Side-chain substitutions in a minibinder for a DUF2017 domain-containing protein

The target is a DUF2017 domain-containing protein, and the binder is a minibinder of 66 residues.

Target sequence: MAKAFKFGIKGITGYLEPAERELLRSLFDDVVSMLEPEERTNQDPLAALVGLDSAAREPSDRALRRLLPNVSKNDDAASLEFRRYTERSLRESKIGALKAASLGLDKDELVLTPADARHWSMALNDVRLVLAERLDIRDDEDAGHVHLMQDWSQAEDVESYLALVYNFTTWLQESLVQAMLQSLETRR

Starting binder sequence: MSIKEKIKKLEKAAKADDEEEFKKALEELKETGDPEVIEIALLASQSYGDFKGIQTIFYEYLFYLN

Structure prediction before any mutation:
């Protein structure tokens, strides 16, 4: 059974069983895949300088838009340059945190440095953003059409699973943040 | 007001999806001058509430570091 993160003599610790580690590894890997720009779609050096798939536009996936939000517009040219710079930096930061957290999933017991804790908190939050958007899509516009087209039992099973995973990752995230706050207080 | 109380104020605003109150609470945390406090507060706020407003503010935190 998983144990929430806590702060104690060993620092910040947690415990995950093999099934829970495999679930989280899969979730972290999925989000990394969503965030990777097109790792080899276009290796044109000029395209890389001016924006990779520059004909590309805002991601069509609503979850990815939530991970990489648009900056408010001020000037079209200036806004485009800031948007391009900011999104790349944010993407790289999120990928780094997800990969760093994934490295800790090789063992049942987690012992986190402060840097590890920050990576884990960011990684769990990004997973939660994706799950929240998936649940919200099914509750809003698409719910009307999906509800008319299929049986509640099929959609409800998937939605229930996603909600359970969201609650699990939320439980981990909340316990981790509390442990980080306790750790900060003791380092004064 | 303690750092813990300032963080709770930020979390409350995030839970309520109140972007203006969230910005006010974040400015108070910025006055501490401690980037670790700000980072933990932002991470804690993302554990509650609607994430749409929080993403914009997390984005502003990245600019604050620059």
């Amino acid at each position: 059974m998983a144990k929430a993160f806590k702060f104690g003599i060993k620092g910040i610790t947690g415990y995950l069983e093999p099934a829970e580690r495999e679930l989280l590894r899969s979730l972290f890997d999925d989000v990394v895949s969503m965030l990777e720009p097109e790792e080899r779609t276009n290796q044109d050096p000029l395209a890389a300088l001016v924006g990779l798939d520059s004909a590309a536009r805002e991601p069509s996936d609503r979850a990815l838009r939530r991970l990489l939000p648009n900056v408010s517009k001020n000037d079209d040219a200036a806004s485009l340059e800031f948007r391009r710079y900011t999104e790349r930096s944010l993407r790289e930061s999120k990928i780094g945190a997800l990969k760093a957290a994934s490295l800790g999933l090789d063992k049942d017991e987690l012992v986190l440095t402060p840097a590890d804790a920050r990576h884990w908190s960011m990684a769990l939050n990004d997973v939660r953003l994706v799950l929240a958007e998936r649940l919200d899509i099914r509750d809003d516009e698409d719910a009307g059409h999906v509800h008319l087209m299929q049986d509640w039992s099929q959609a409800e099973d998937v939605e229930s699973y996603l909600a359970l995973v969201y609650n699990f990752t939320t439980w981990l995230q909340e316990s981790l943040v509390q442990a980080m706050l306790q750790s900060l207080e003791t380092r004064r | 007001m303690s750092i813990k109380e300032k963080i709770k104020k930020l979390e409350k605003a995030a839970k309520a999806d109140d972007e203006e109150e969230f910005k006010k609470a974040l400015e108070e945390l910025k006055e501490t001058g401690d980037p670790e406090v700000i980072e933990i507060a932002l991470l804690a706020s993302q554990s509650y509430g609607d994430f749409k407003g929080i993403q914009t503010i997390f984005y502003e935190y990245l600019f604050y570091l620059n």

Every structure, contact and change in binding described here is computed, not measured.

The first design makes one substitution in the starting binder, lysine 4 to methionine. Lys4 sits on the binder's first helix, where it forms a salt bridge with Glu185 of the target. With methionine in its place, the modelled interface improves, and the substitution is kept. Met4 now rests against the target's Leu181 and Glu185, and the binder's Ile7 also reaches Leu181. The likely reason is that a long nonpolar side chain suits the leucine better than a charged one, enough to outweigh the lost ion pair.

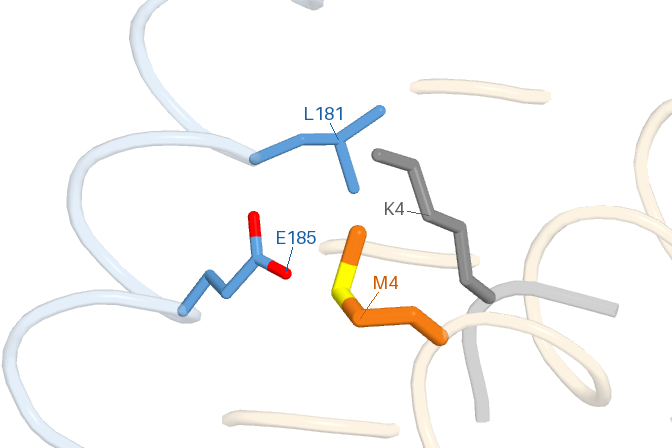
Lysine 4 to methionine, with the old side chain in gray, the new one in orange and the target's Leu181 and Glu185 in blue. The close-ups each come from a single predicted structure, whose polar contacts are dashed; some don't hold up in repeat predictions, and the text doesn't count them.

The next design changes serine 47 to isoleucine. Ser47 is on the third helix of the binder, lying against Gln173 and Glu174 of the target. The modelled interface improves again, so isoleucine 47 joins methionine 4 in the parent. Ile47 keeps both neighbors and adds the target's Arg128. Elsewhere on the binder, Ala44 gains contact with Leu181, Asp50 with Leu129 and Phe51 with Ile137, while Glu36 loses Leu184. A larger nonpolar side chain probably covers more of the target here than the small, polar serine can.

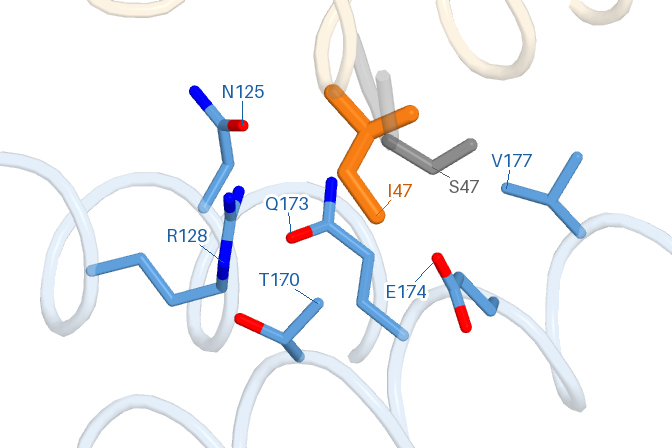
Serine 47 to isoleucine, shown with the target's Asn125, Arg128, Thr170, Gln173, Glu174 and Val177.

Aspartate 50 to glutamate comes next, in the loop that follows the third helix. In the parent, Asp50 makes a salt bridge with the target's Arg128, lies against Leu129, and hydrogen-bonds to Arg66 through its own backbone. The modelled interface stays about the same, and the parent is unchanged. Glu50 holds on to Arg128 and Leu129, trading the backbone hydrogen bond for one to the target's Tyr166. Since both side chains are acidic, it is reasonable that either can serve beside an arginine.

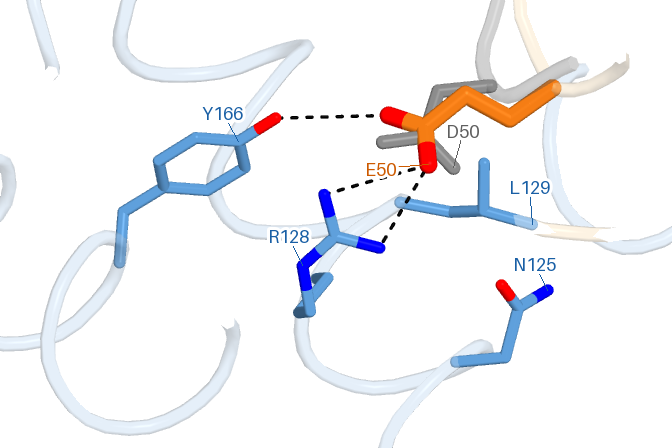
Aspartate 50 to glutamate, shown with the target's Asn125, Arg128, Leu129 and Tyr166.

The following design replaces alanine 44 with histidine. Ala44 is on the third helix, its small side chain set against Leu181 of the target. Here the modelled interface deteriorates, and alanine stays. His44 still meets Leu181, but the neighboring Ile47 loses its contact with Arg128. The larger, more polar ring may be a poor match for a place beside a leucine.

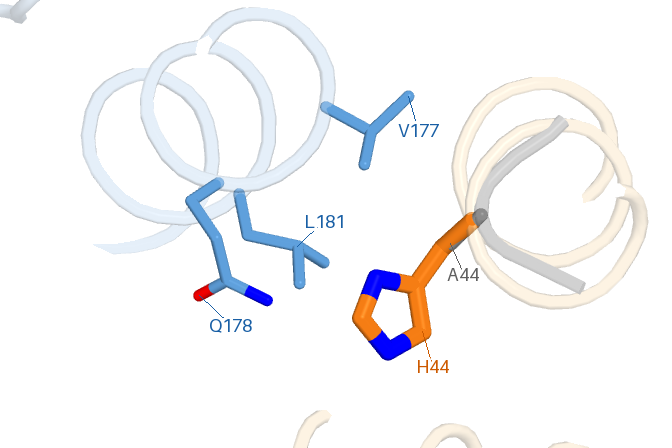
Alanine 44 to histidine, shown with the target's Val177, Gln178 and Leu181.

Isoleucine 3 to methionine returns to the first helix. Ile3 lies against Arg188, near the end of the target chain. The modelled interface improves, and methionine 3 is carried forward with the two earlier substitutions. Met3 touches Leu184 as well as Arg188, and the binder's Glu36 regains Leu184 and forms a salt bridge with Arg188. The unbranched methionine is perhaps better able to reach both residues.

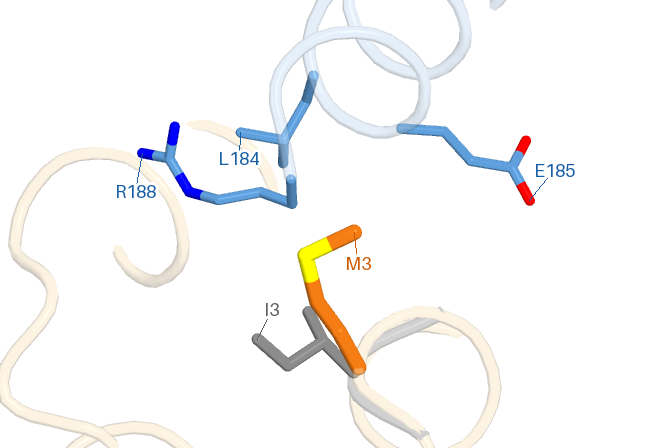
Isoleucine 3 to methionine, shown with the target's Leu184, Glu185 and Arg188.

That same Glu36, at the start of the third helix, is the next to change: glutamate 36 to asparagine. In the parent it forms salt bridges with both Arg187 and Arg188 of the target and lies against Leu184. The modelled interface deteriorates, so glutamate is retained. Asn36 makes no lasting contact, and the loss spreads: Met3 and Asp34 of the binder both let go of Arg188, and Val37 leaves Leu184. Asparagine carries no charge, which would explain why it cannot replace an acid facing two arginines.

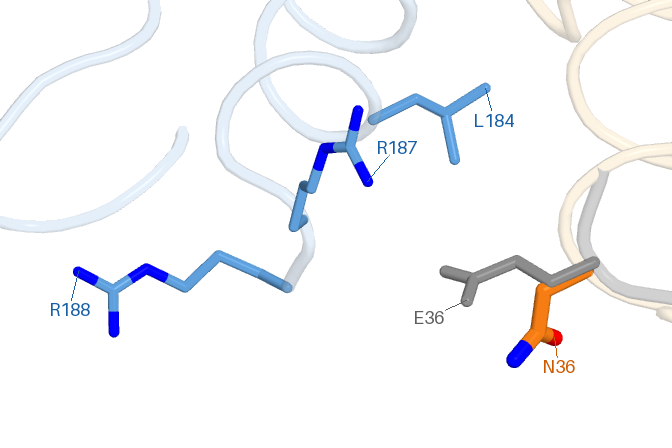
Glutamate 36 to asparagine, shown with the target's Leu184, Arg187 and Arg188.

In the next design, lysine 52 becomes leucine. Lys52 is in the loop before the fourth helix and pairs with the target's Asp140. The modelled interface holds level, and the parent stands. Leu52 only grazes Arg66 of the target, and on the fourth helix Phe63 loses its contacts with Leu90 and Ser93. The salt bridge to Asp140 seems to contribute little to the prediction.

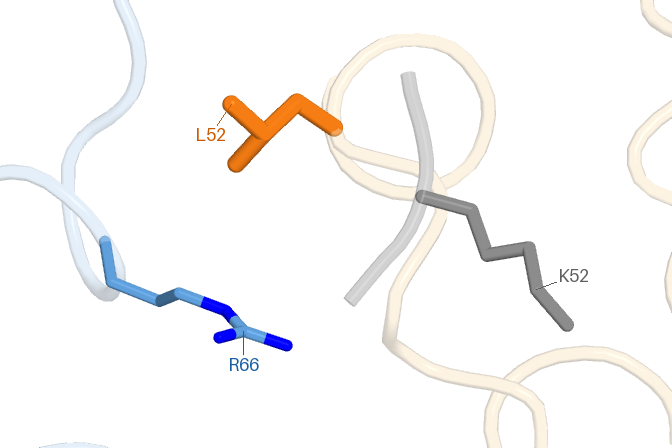
Lysine 52 to leucine, with the old binder laid onto the new pose and the target's Arg66 shown.

One residue earlier in the loop, phenylalanine 51 is changed to glutamate. Phe51 lies against Ala132, Ile137, Arg138 and Asp139 of the target. Again the modelled interface is about the same, and phenylalanine is kept. This is surprising from the contacts alone, because Glu51 has no steady partner and Phe63 again loses Leu90 and Ser93. The contacts do not show what makes up for these losses.

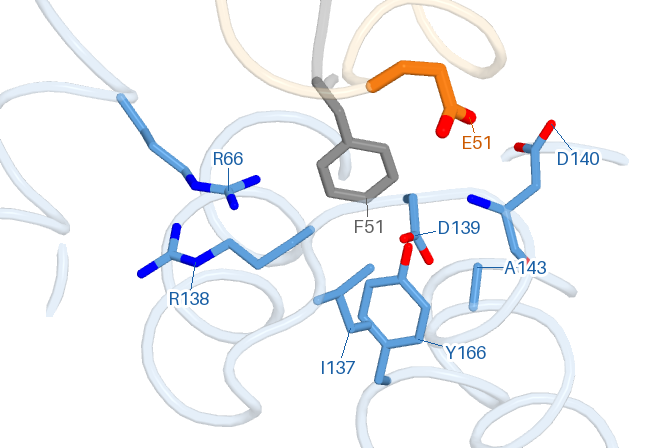
Phenylalanine 51 to glutamate, shown with the target's Arg66, Ile137, Arg138, Asp139, Asp140, Ala143 and Tyr166.

Three substitutions are then made together: isoleucine 7 to phenylalanine, phenylalanine 51 to tyrosine, and asparagine 66 to lysine. In the parent, Ile7 on the first helix touches the target's Leu181, Phe51 has the loop contacts just described, and Asn66, the last residue, has no steady contact. The modelled interface deteriorates greatly, and none of the three is kept. The binder can no longer be placed with confidence, so there are no new contacts to interpret, and the fault cannot be assigned to any one substitution.

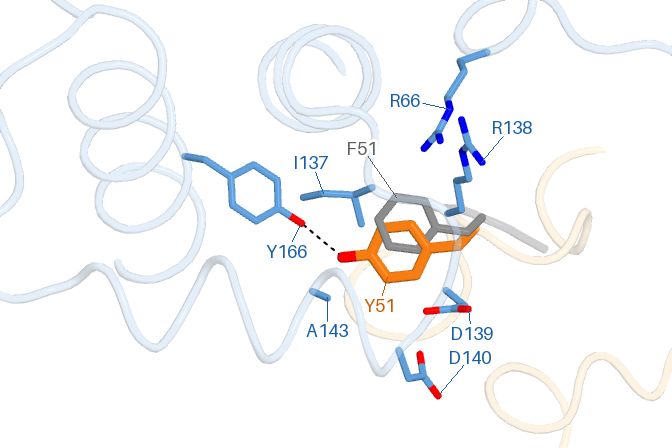
Phenylalanine 51 to tyrosine, one of three substitutions made together, shown with the target's Arg66, Ile137, Arg138, Asp139, Asp140, Ala143 and Tyr166.

Position 50 is tried again, now as aspartate 50 to tryptophan. In the current parent, Asp50 has its salt bridge with the target's Arg128 and its contact with Leu129. The modelled interface is essentially unchanged, and aspartate remains. Trp50 gives up the ion pair but spreads over Leu129, Ala132, Ile137 and Tyr166, while its backbone hydrogen-bonds to Arg66. Broad aromatic contact may compensate for the missing charge.

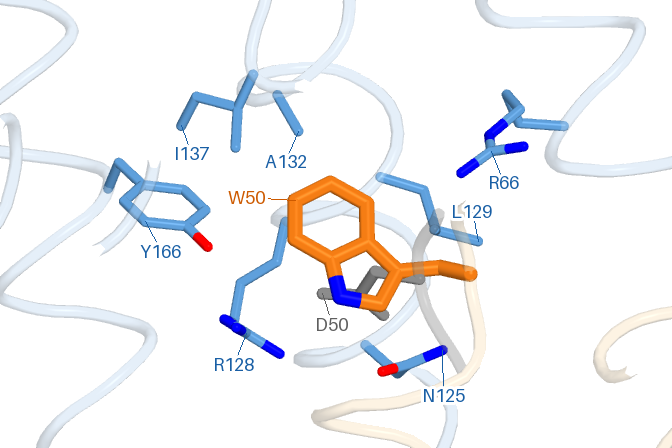
Aspartate 50 to tryptophan, shown with the target's Arg66, Asn125, Arg128, Leu129, Ala132, Ile137 and Tyr166.

Position 52 also has a second test, lysine 52 to phenylalanine, which removes the same salt bridge with the target's Asp140. The modelled interface neither gains nor loses appreciably, and lysine stays. Phe52 settles against Arg66. As with leucine, losing the charge at this position appears to matter little.

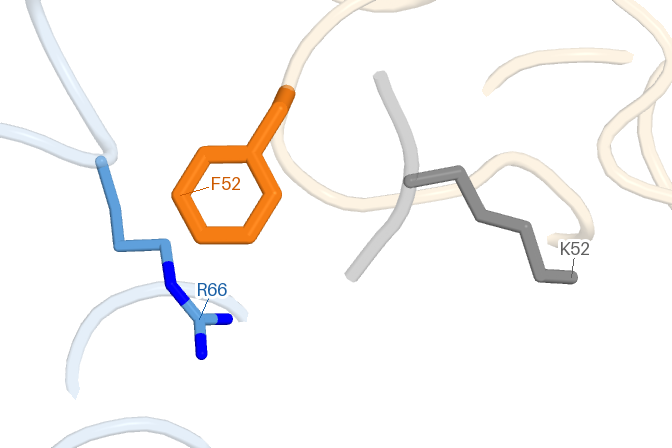
Lysine 52 to phenylalanine, with the old binder laid onto the new pose and the target's Arg66 shown.

Another design combines methionine 3 to arginine, glutamate 36 to lysine, and leucine 43 to isoleucine. In the parent, Met3 touches the target's Leu184 and Arg188, Glu36 pairs with Arg187 and Arg188, and Leu43, on the third helix, lies against Arg118. The modelled interface deteriorates sharply, and all three are dropped. Arg3 hydrogen-bonds to the backbone of Leu184 but comes close to Arg187, which has the same charge. Lys36 finds no steady partner, and Ile43 merely brushes Ser121 and Val177. Asp34 loses Arg188 and Ala44 loses Leu181, though Ile47 gains Val177. Adding positive charge beside the target's arginines is a likely part of the problem, but the three effects cannot be separated.

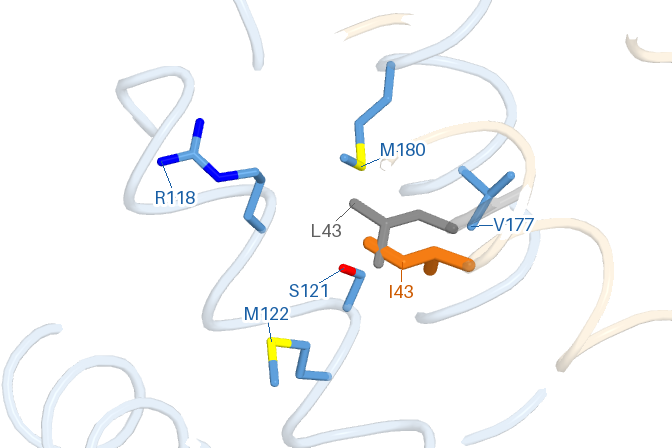
Leucine 43 to isoleucine, one of three substitutions made together, shown with the target's Arg118, Ser121, Met122, Val177 and Met180.

Glutamate 39 to glutamine is a gentler change on the third helix. Glu39 lies along the target's Arg118 and forms a salt bridge with it. The modelled interface remains about as it was, and glutamate is kept. Gln39 stays against Arg118 and replaces the salt bridge with a hydrogen bond, while Phe63 exchanges Leu90 and Ser93 for Tyr85. A polar side chain of similar size seems to be enough here, even without the charge.

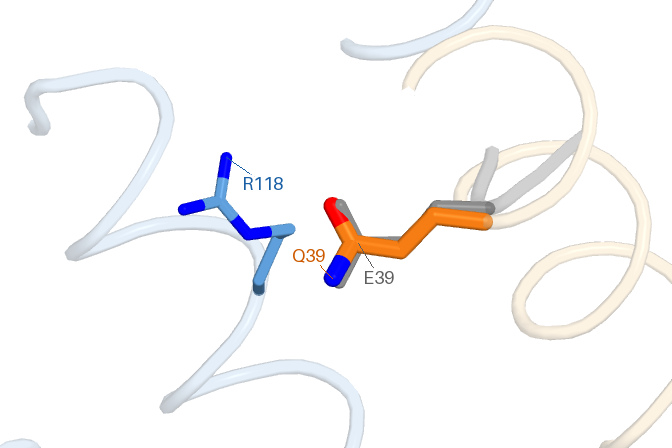
Glutamate 39 to glutamine, shown with the target's Arg118.

Alanine 44, which touches the target's Leu181, is next replaced with leucine. The modelled interface deteriorates greatly, and alanine stays. The whole binder shifts in its predicted pose. Leu44 meets Val177 instead, as does Ile47, while Met4 and Ile7 lose Leu181 and Glu36 loses its salt bridge with Arg188. Leucine is nonpolar, so its size is the more likely difficulty.

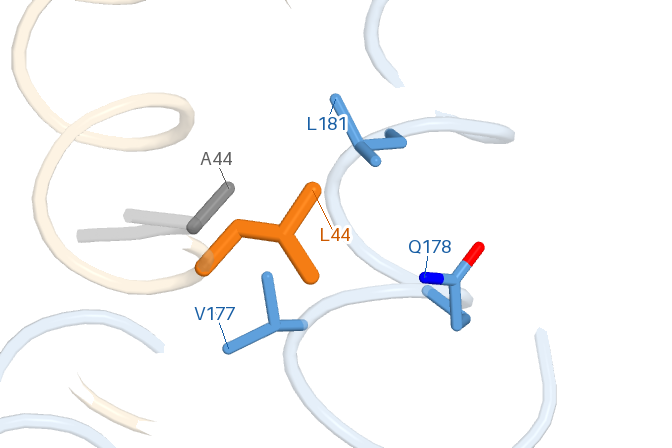
Alanine 44 to leucine, shown with the target's Val177, Gln178 and Leu181.

Three more substitutions are combined: aspartate 17 to glutamate, glutamate 39 to tryptophan, and aspartate 50 to asparagine. Asp17, in a loop, has no steady contact in the parent; Glu39 has its salt bridge with the target's Arg118, and Asp50 its own with Arg128. The modelled interface deteriorates by a wide margin, and the parent is retained. The pose shifts again. Glu17 comes near the target's Asp140, of like charge, Trp39 turns to Ser121 and Met122, and Asn50 touches nothing steadily. Leu43 exchanges Arg118 for Asn125 and Val177, Ile47 gains Val177, Glu36 loses Arg188 and Ala44 loses Leu181. The bulk of tryptophan may contribute, but this design cannot isolate it.

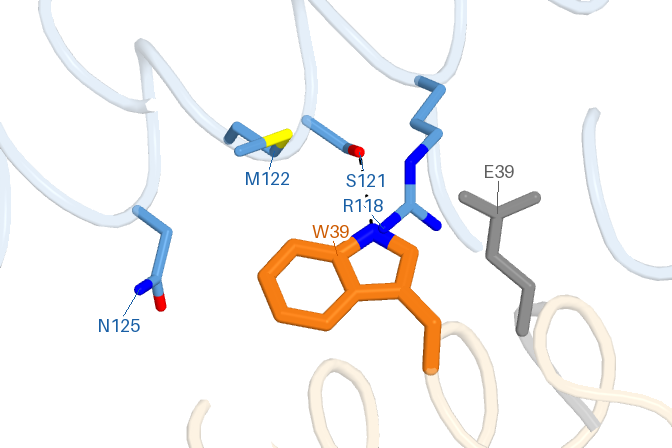
Glutamate 39 to tryptophan, one of three substitutions made together, shown with the target's Arg118, Ser121, Met122 and Asn125.

A further design joins glycine 49 to methionine, phenylalanine 58 to isoleucine, and tyrosine 64 to asparagine. None is a strong contact point in the parent: Gly49 and Phe58 have no steady partner, and Tyr64 only skims the target's Thr86. The modelled interface improves, and all three substitutions are carried forward together. Met49 lightly touches Arg66, Asn125 and Leu129, while Ile58 and Asn64 make no steady contact. Elsewhere, Gln46 hydrogen-bonds to the backbone of Ser121 and Leu65 reaches Val71 and Thr86, though Ala44 loses Leu181. These contacts do not clearly explain the gain or show which substitution matters.

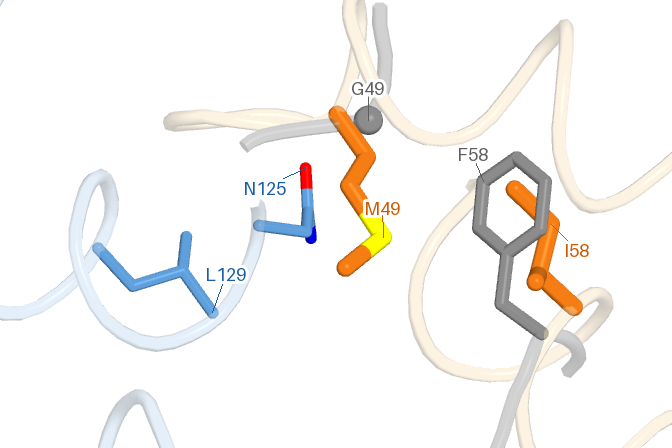
Glycine 49 to methionine and phenylalanine 58 to isoleucine, shown with the target's Asn125 and Leu129.

This last design is the best of the series, with a modelled interface far better than that of the starting binder. It carries methionine 3, methionine 4, isoleucine 47, methionine 49, isoleucine 58 and asparagine 64.

Final binder sequence: MSMMEKIKKLEKAAKADDEEEFKKALEELKETGDPEVIEIALLASQIYMDFKGIQTIIYEYLFNLN

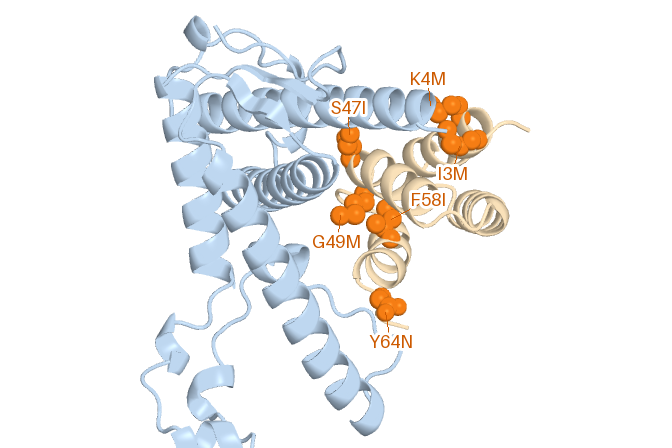
The whole final complex, with the target in pale blue, the binder in pale orange and the side chains that differ from the start as orange spheres.

The predictions favor a binder that sets a nonpolar first helix against the end of the target chain. Positions 3, 4 and 7 meet Leu181, Leu184 and the residues beside them, and methionine is preferred to isoleucine at 3 and to lysine at 4. On the third helix, position 36 calls for an acid to pair with Arg187 and Arg188; asparagine is worse there, and lysine appears only in a combination that fails badly. Val37 and Ile40 supply nonpolar contact with Leu184 and its neighbors. Position 39 needs a polar partner for Arg118, either glutamate or glutamine. Position 44 should stay small, since both histidine and leucine are worse, and position 47 favors isoleucine over serine.

The loop is more forgiving. Position 50 accepts aspartate, glutamate or tryptophan, position 51 accepts glutamate, and position 52 accepts leucine or phenylalanine, all with little predicted change. On the fourth helix and just beyond it, Tyr59, Phe63 and Leu65 provide aromatic and nonpolar contact around the target's Leu90, though none of them is varied here. What to avoid is bulk at position 44 and, more tentatively, added positive charge near Arg187 and Arg188 or a large aromatic at position 39. The benefit of the changes at 49, 58 and 64 is established only for the three together.